Designing a nanobody against a Flavobacteriia protein-tyrosine-phosphatase

The target is a protein-tyrosine-phosphatase from Flavobacteriia: MFFFSKSVYLIDFLDGITDIHNHILPGIDDGSPDIDTTLDMIRAMKSLGLKNCIATPHTMEDYYGNDQSKIKLVFNNTISELEATDGRGFIVSTASEYMMDSKLEQIVENNDYLCIHKNYLLTELSYFQRPDNLEELVFKMCQKGLVPILAHPERYRYIKSVDSFQDLKSRGFELQLNLLSLSKHYGEQAFQKSKLLLENGMYDCLGTDAHKVLHLEKIKEIKIKEKLTPQIKKLVENHKLRFSI

The starting nanobody, numbered sequentially rather than by an antibody scheme: QVQLQESGGGLVQPGGSLRLSCAASGFTFGDYAMSWVRQAPGEGREWVSYIGPRGGSTYYADSVKGRFTIARDNVKNTLYLLMDSLKSDDTAVYYCARPVGRSYPPDDEDGYDVWGQGTQVTVSS

This is the structural model for those sequences.
Amino acid sequence: MFFFSKSVYLIDFLDGITDIHNHILPGIDDGSPDIDTTLDMIRAMKSLGLKNCIATPHTMEDYYGNDQSKIKLVFNNTISELEATDGRGFIVSTASEYMMDSKLEQIVENNDYLCIHKNYLLTELSYFQRPDNLEELVFKMCQKGLVPILAHPERYRYIKSVDSFQDLKSRGFELQLNLLSLSKHYGEQAFQKSKLLLENGMYDCLGTDAHKVLHLEKIKEIKIKEKLTPQIKKLVENHKLRFSI
Amino acid sequence: QVQLQESGGGLVQPGGSLRLSCAASGFTFGDYAMSWVRQAPGEGREWVSYIGPRGGSTYYADSVKGRFTIARDNVKNTLYLLMDSLKSDDTAVYYCARPVGRSYPPDDEDGYDVWGQGTQVTVSS
């Protein structure tokens, strides 16, 4: 009966992958506040079928003055605290989610960055306005052999068309789907844009962007139309090619 | 009590300048980003400008970019909007507003948890 589209759970496709975008480290940004919450988030990520994760706390000029040294210290303390728990070994390394601001420009110039894996650098933009120096900064990253990943491209209302995203990719960006966008957590516009980008094969990787257990529970309940299964499978394949850790 | 109070509006000729102020009280002003939002007669609210908590990031709507300057003084707990080259299209009630966080788009009214009462700016010959 073709009037009713069949739906499948998104998590049916997530088994055994590494999450490359989350705020699981305690007390360092707007994510997990403490080690107990971090452990609860690990248990929730396991329930989604995720194999492990790379922590990506915020680094941005006005809000989060993190640097490599502070991030690594928090990461090492967290690993130590998890050693005797069922969370042991789940957080395999740490990077950062870098706002495309003047601080990141200095970080890139000084080679003072934390890549997710190999040369992949996780970045985000302001939700308020496209950075004036975006093209220049992406060019500098590419000159240094970095592959910038643009987090949650579907959430920027000022980037509207597939052609605009194709232009960003042609400059060297790879695009990361925020799984929560498929739950409408970020509203109808982000949801519709995530579907458009998925249908056009534009995403290169995925992430939870989880800040708390509730985000992971919302991902667990996501249903997608079965007709999108080929696109989801391709996205997971792209992700595994980059981040089988 | 968290409060925002605008001042500095008035009548000005096209091409003129005004400086709006917004006095903040009842919260740690330097921990929050701030925005200016305007509402013309019969129109919805239009985001105008944004400034980060420490003033390191500023953003402007295309309609005002190059003409308006947002600034803040965290010692005096005051937000400013310096408006130059004013046009009749700038006629509106101007509100200062406090963003809930950095995750809301500028045009989402649910993304602001504190609003001032507004100050009228009228650009007329």

All structures and outcomes here come from computational prediction, and none is measured.

Problem: Would the Ser35 to Gly variant, in the binder's CDR1, be predicted to bind less well than the starting design?

Solution: Yes, less well. Ser35 only grazes target Phe128, yet with glycine the nanobody cannot be placed reliably on the target. So faint a contact does not explain the loss. Serine stays.

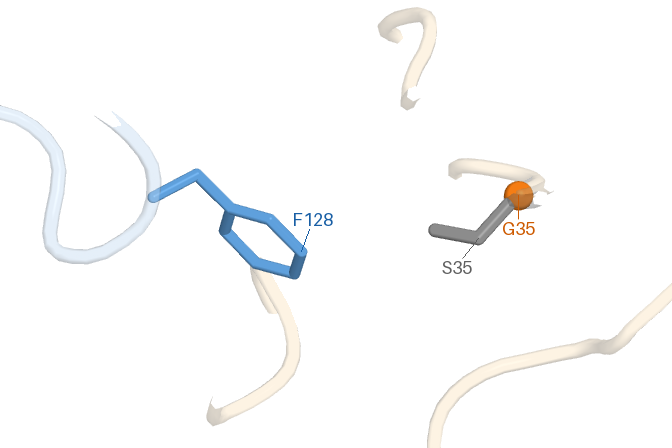
Ser35 to Gly near target Phe128, with the variant laid onto the earlier pose, the old side chain gray, the new orange and the target blue. These views use one predicted model apiece and draw its polar contacts as dashes; the text counts only contacts that most of the models share.

Problem: Is the CDR3 variant Arg102 to Pro expected to bind worse than the starting design?

Solution: No, far better. Arginine hydrogen-bonds to target His58, rests on Met60 and forms a salt bridge with Glu124. Proline gives up those polar links and sits against target Met60 and Tyr63, while binder Tyr50 loses its hydrogen bond to that tyrosine. A compact nonpolar ring probably suits this patch better than a long charged chain, and it may also stiffen the loop. Pro102 is carried forward.

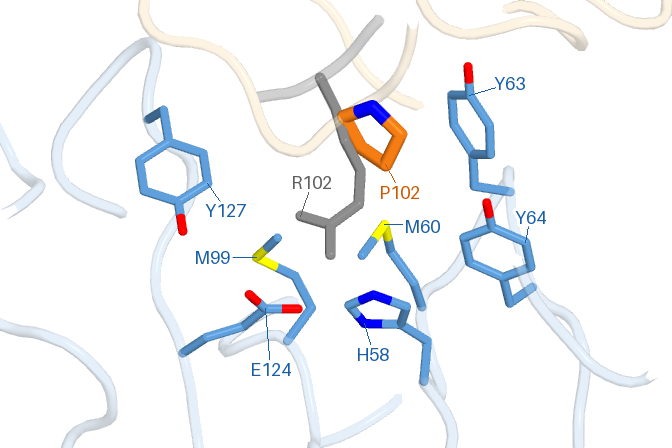
Arg102 to Pro among target residues including His58, Met60, Tyr63 and Glu124.

Problem: Characterise the predicted binding outcome of Tyr59 to Met in CDR2.

Solution: Binding is impaired relative to the best design so far. Both side chains lie against target Ser126, Phe128 and Gln129, so the contacts alone give no reason. Perhaps a flat aromatic ring covers this surface better than a flexible chain. Tyr59 stays.

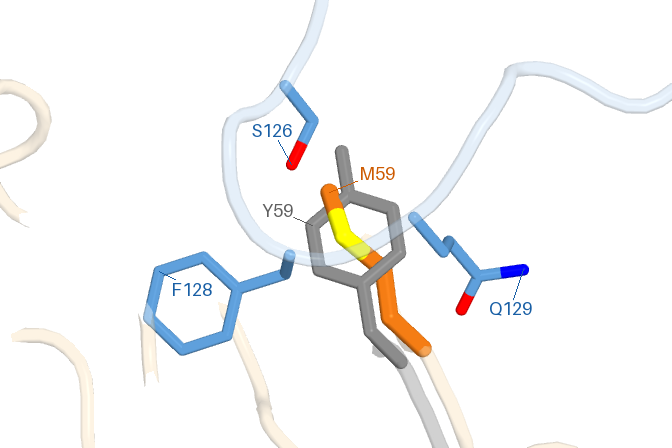
Tyr59 to Met beside target Ser126, Phe128 and Gln129.

Problem: Would swapping Pro53 to Lys in CDR2 weaken the modelled binding?

Solution: Yes, greatly. Proline nestles against target Asp62 and Tyr63, whereas the lysine variant has no trustworthy bound position. Although a positive charge looks attractive beside an aspartate, the shape and rigidity of proline seem to matter more. Pro53 stays.

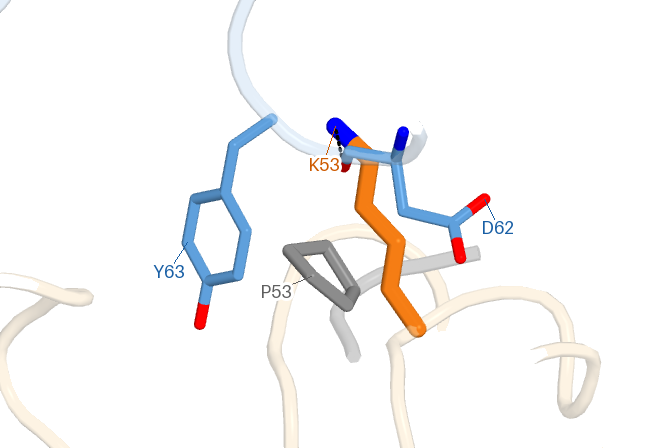
Pro53 to Lys with target Asp62 and Tyr63.

Problem: Is the Gly56 to Ile variant, also in CDR2, predicted to bind worse?

Solution: No, better. The backbone hydrogen bond to target Asp62 survives, and the new side chain leans on both Glu61 and Asp62. Binder Ser57 also settles against that aspartate. Acidic residues offer carbon atoms for packing too, and covering them likely accounts for the gain. Ile56 joins the design.

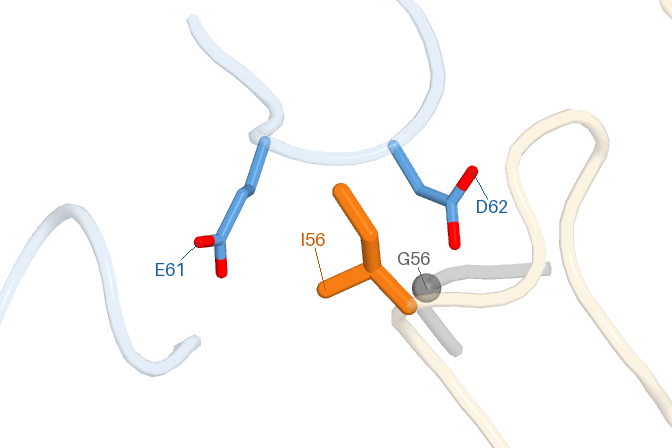
Gly56 to Ile beside target Glu61 and Asp62.

Problem: Characterise the computed effect on binding of Ser103 to Ile in CDR3.

Solution: Impaired binding. Isoleucine reaches target Tyr127, but the backbone hydrogen bond from this position to target Arg155 disappears. The bulky nonpolar group may push the loop out of line with that polar partner. The swap is dropped.

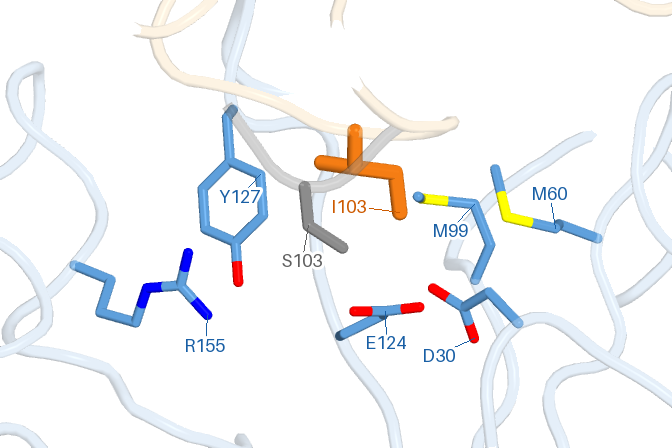
Ser103 to Ile among target residues including Asp30, Tyr127 and Arg155.

Problem: Would the CDR2 variant Gly55 to Asp be expected to bind less well than the best design so far?

Solution: Yes, much less well. Glycine just brushes target Asp62, and aspartate finds no lasting partner. Binder Arg54, Ile56 and Ser57 all lose their backbone hydrogen bonds to target Asp62. New CDR3 contacts with target Asp30 and Tyr127 do not compensate. Charge repulsion could be responsible, or the turn may need a backbone shape that only glycine adopts easily. Gly55 stays.

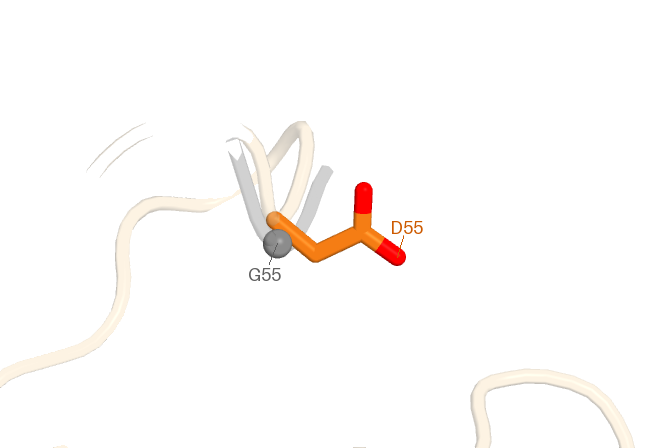
Gly55 to Asp, with the old binder laid onto the new pose.

Problem: Is Pro99 to Leu, in CDR3, going to make the predicted binding worse?

Solution: No, better. Proline has no consistent contact with the target, while leucine reaches target Phe128. It plausibly adds to the hydrophobic cover that binder Trp47, Tyr50, Tyr59 and Pro106 give this ring. Leu99 is kept.

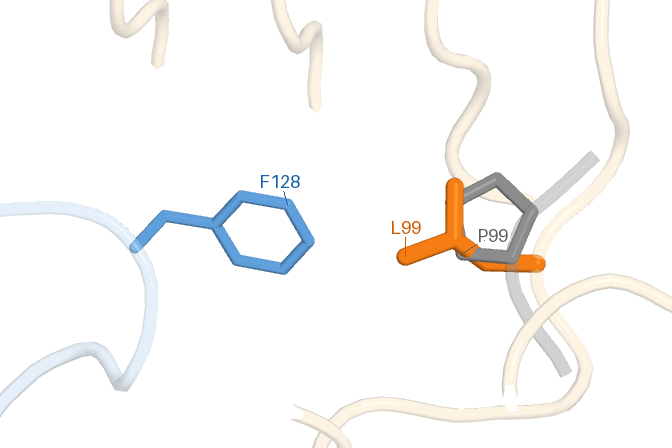
Pro99 to Leu near target Phe128.

Problem: Characterise the modelled binding outcome of Ser35 to Tyr in CDR1.

Solution: Impaired binding. Tyrosine presses on target Phe128, which serine hardly reaches, and binder Pro102 gains contact with target Asp30. However, binder Pro105 parts from target Arg157. The large ring may crowd the site and displace CDR3. Ser35 remains.

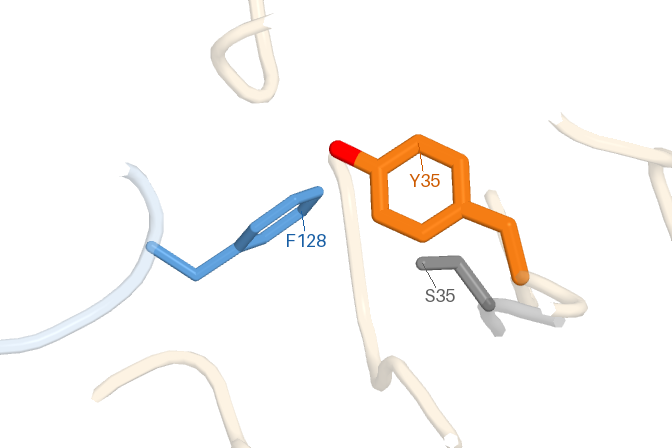
Ser35 to Tyr beside target Phe128.

Problem: Would the CDR3 variant Pro105 to Asp be predicted to bind less well?

Solution: No, about as well. This position trades contact with target Arg157 for Tyr127. Binder Pro102 and Ser103 engage target Asp30, and binder Asp107 closes against target Arg157, but binder Ser57 no longer rests on target Asp62. The gains and losses appear to cancel, and the swap is not adopted.

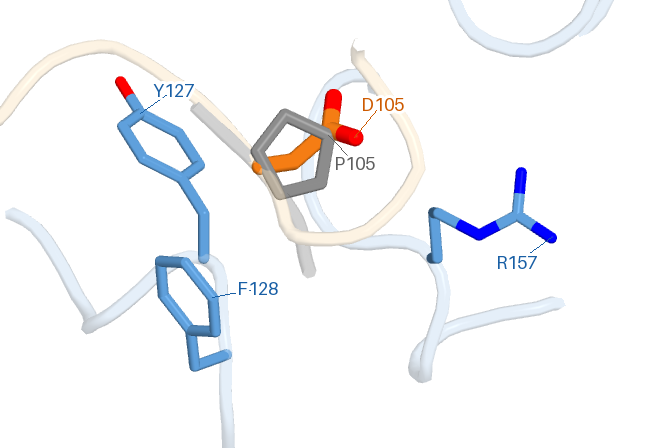
Pro105 to Asp with target Tyr127, Phe128 and Arg157.

Problem: Is the CDR2 variant Arg54 to Lys expected to bind worse?

Solution: No, about equally. Lysine lacks arginine's hydrogen bond to the backbone of target Glu61, but keeps both the packing and the backbone hydrogen bond with target Asp62. The arginine tip therefore seems to contribute little. The best design so far is unchanged.

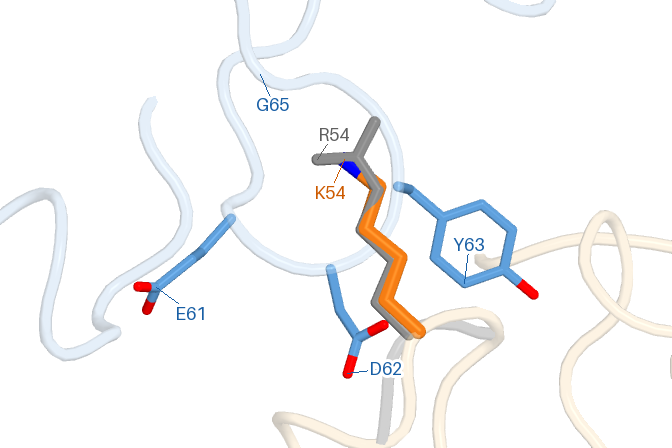
Arg54 to Lys near target Glu61, Asp62, Tyr63 and Gly65.

Problem: Characterise the predicted binding outcome of combining Arg54 to His in CDR2 with Ser103 to Asp and Pro105 to Glu in CDR3.

Solution: Improved binding. His54 keeps arginine's contacts with target Asp62 and loses the bond to Glu61. Asp103 retains the backbone hydrogen bond to target Arg155, adds a salt bridge with it and hydrogen-bonds to target Tyr127, though it lies near the like charges of target Asp30 and Asp209. Glu105 touches target Arg157, as proline does, and adds contact with Tyr127 and salt bridges to Arg155 and Arg157. Binder Pro102 and Pro106 also reach target Tyr64 and Tyr127, respectively.

Matching acids to the target's arginines is a plausible explanation, but no single swap can be credited. All three are carried forward.

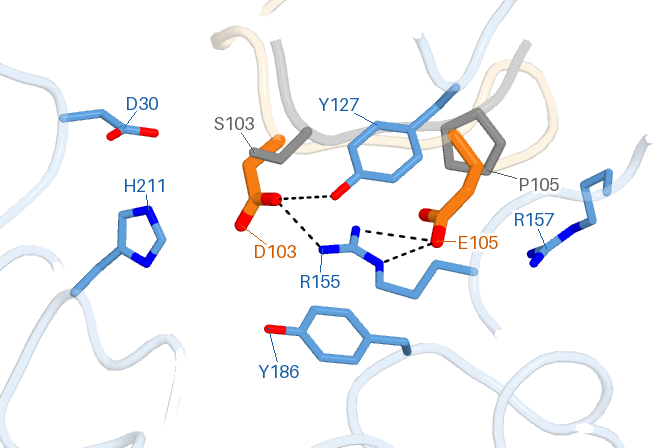
Ser103 to Asp and Pro105 to Glu among target residues including Asp30, Tyr127, Arg155 and Arg157.

Problem: Would Pro106 to Ile, in CDR3, give weaker computed binding than the best design so far?

Solution: Yes, far weaker. Proline touches both target Tyr127 and Phe128, but isoleucine keeps only Phe128. Binder Asp103 also loses its hydrogen bond to target Tyr127, and binder Pro102 leaves target Tyr64. These wider losses suggest that proline holds the loop in shape for its neighbours. Pro106 stays.

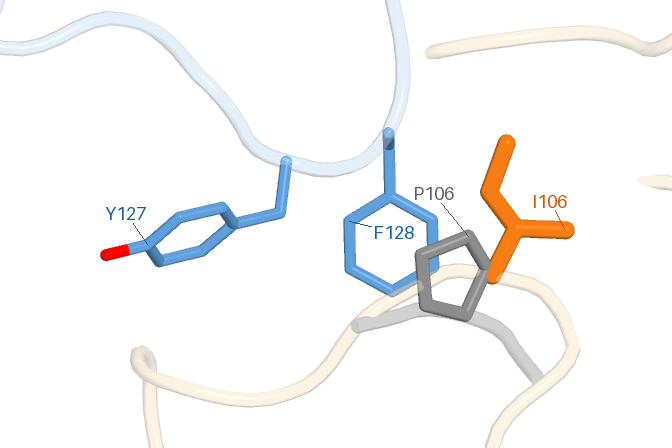
Pro106 to Ile beside target Tyr127 and Phe128.

Problem: Is the CDR2 variant Ser57 to Ile predicted to bind worse?

Solution: No, about equally. Isoleucine preserves the backbone hydrogen bond and packing with target Asp62 and also touches Glu61. The extra contact brings no evident benefit, so serine is retained.

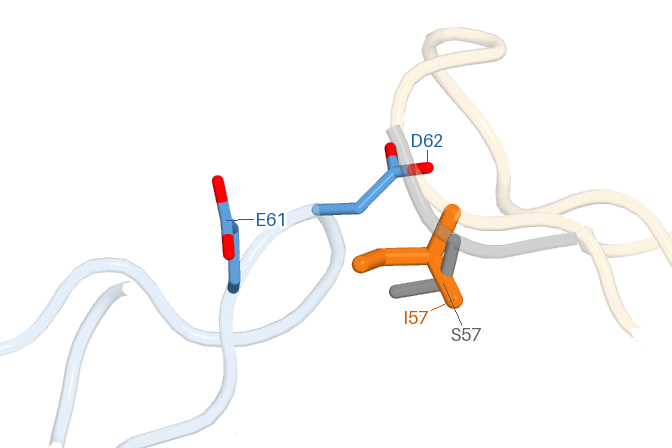
Ser57 to Ile with target Glu61 and Asp62.

Problem: Characterise the expected binding outcome of Gly52 to His in CDR2.

Solution: Severely impaired binding. Glycine scarcely meets target Asp62, while histidine lies against it and hydrogen-bonds to the backbone of target Glu61. Yet Asp62 loses its packing with binder Pro53 and its hydrogen bonds to the backbone of binder His54 and Gly55. Binder Asp103 also approaches the like charge of target Glu124. The added bulk probably pries the loop off the aspartate. Gly52 stays.

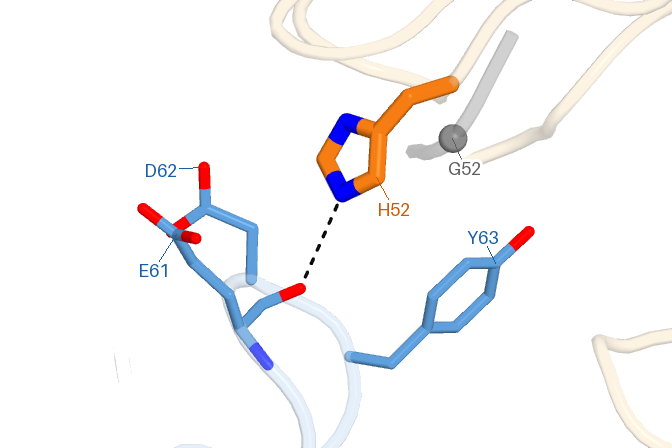
Gly52 to His near target Glu61, Asp62 and Tyr63.

Problem: Would a variant with Ser57 to Tyr and Tyr59 to Thr in CDR2, plus Gly101 to Met in CDR3, be predicted to bind less well?

Solution: Yes, far less well. Before the swaps, Ser57 holds target Asp62, Tyr59 covers target Ser126, Phe128 and Gln129, and Gly101 skims target Tyr63. Afterwards, no dependable complex emerges. A cost for removing the Tyr59 ring would agree with the methionine trial at that position, but the effects cannot be separated. None of these swaps is kept.

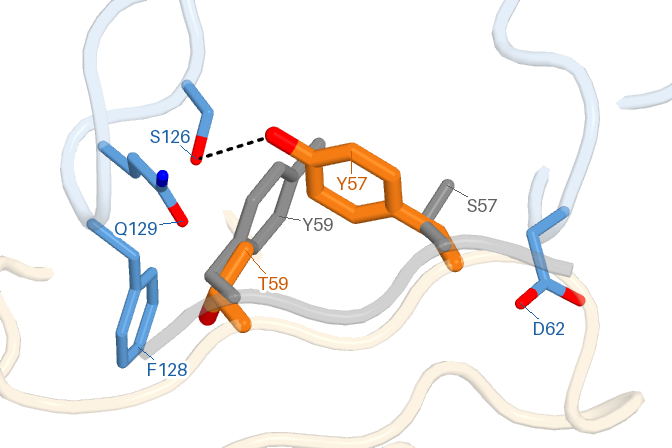
Ser57 to Tyr and Tyr59 to Thr with target Asp62, Ser126, Phe128 and Gln129.

Problem: Is Ser57 to Thr, in CDR2, going to make the modelled binding worse?

Solution: No, it is about equal. Both residues rest on target Asp62 and hydrogen-bond to it through their backbone, which may explain why an extra methyl group matters so little. Ser57 stays.

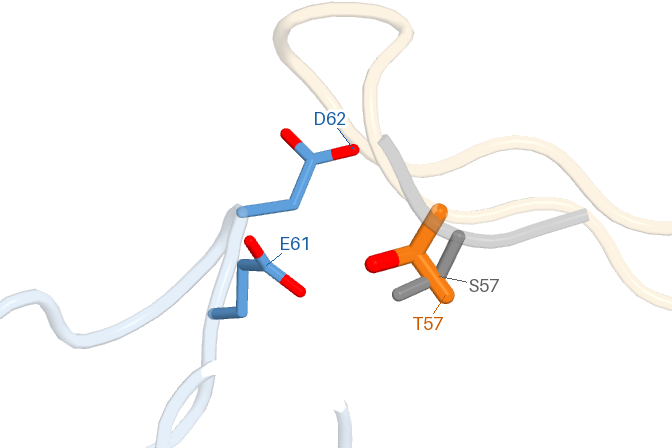
Ser57 to Thr beside target Glu61 and Asp62.

The best design overall carries Arg54 to His, Gly56 to Ile, Pro99 to Leu, Arg102 to Pro, Ser103 to Asp and Pro105 to Glu. Its interface is modelled with confidence, and it is predicted to bind far better than the starting design.

Its sequence is: QVQLQESGGGLVQPGGSLRLSCAASGFTFGDYAMSWVRQAPGEGREWVSYIGPHGISTYYADSVKGRFTIARDNVKNTLYLLMDSLKSDDTAVYYCARLVGPDYEPDDEDGYDVWGQGTQVTVSS

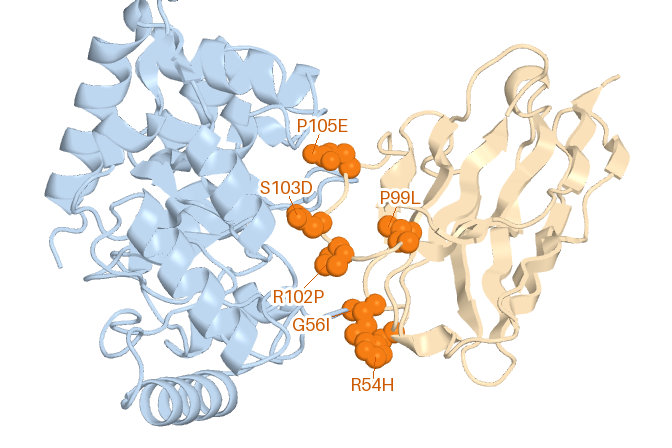
The whole final complex, with the target pale blue, the binder pale orange and the side chains that differ from the start as orange spheres.

What, then, does this target want from a binder? Around target Asp62, the predictions favor a CDR2 turn that offers backbone hydrogen bonds from positions 54 to 57, with glycines at 52 and 55, proline at 53 and isoleucine at 56. Positions 54 and 57 tolerate some variety. Around target Phe128, they favor aromatic and nonpolar cover from binder Trp47, Tyr50, Tyr59, Leu99 and Pro106. Nearby, binder Tyr60 and Lys65 make polar links to target Gln129 and Asp132, though no trial tests them.

In CDR3, the predictions favor proline at 102 against target Met60 and Tyr63. They also favor acids at 103 and 105 facing target Arg155 and Arg157, a pairing tested only together with His54. They argue against adding bulk or charge at binder positions 52 and 55, replacing Pro53, Pro106 or the Tyr59 ring, putting a bulky nonpolar group at 103, and changing Ser35 to glycine or tyrosine.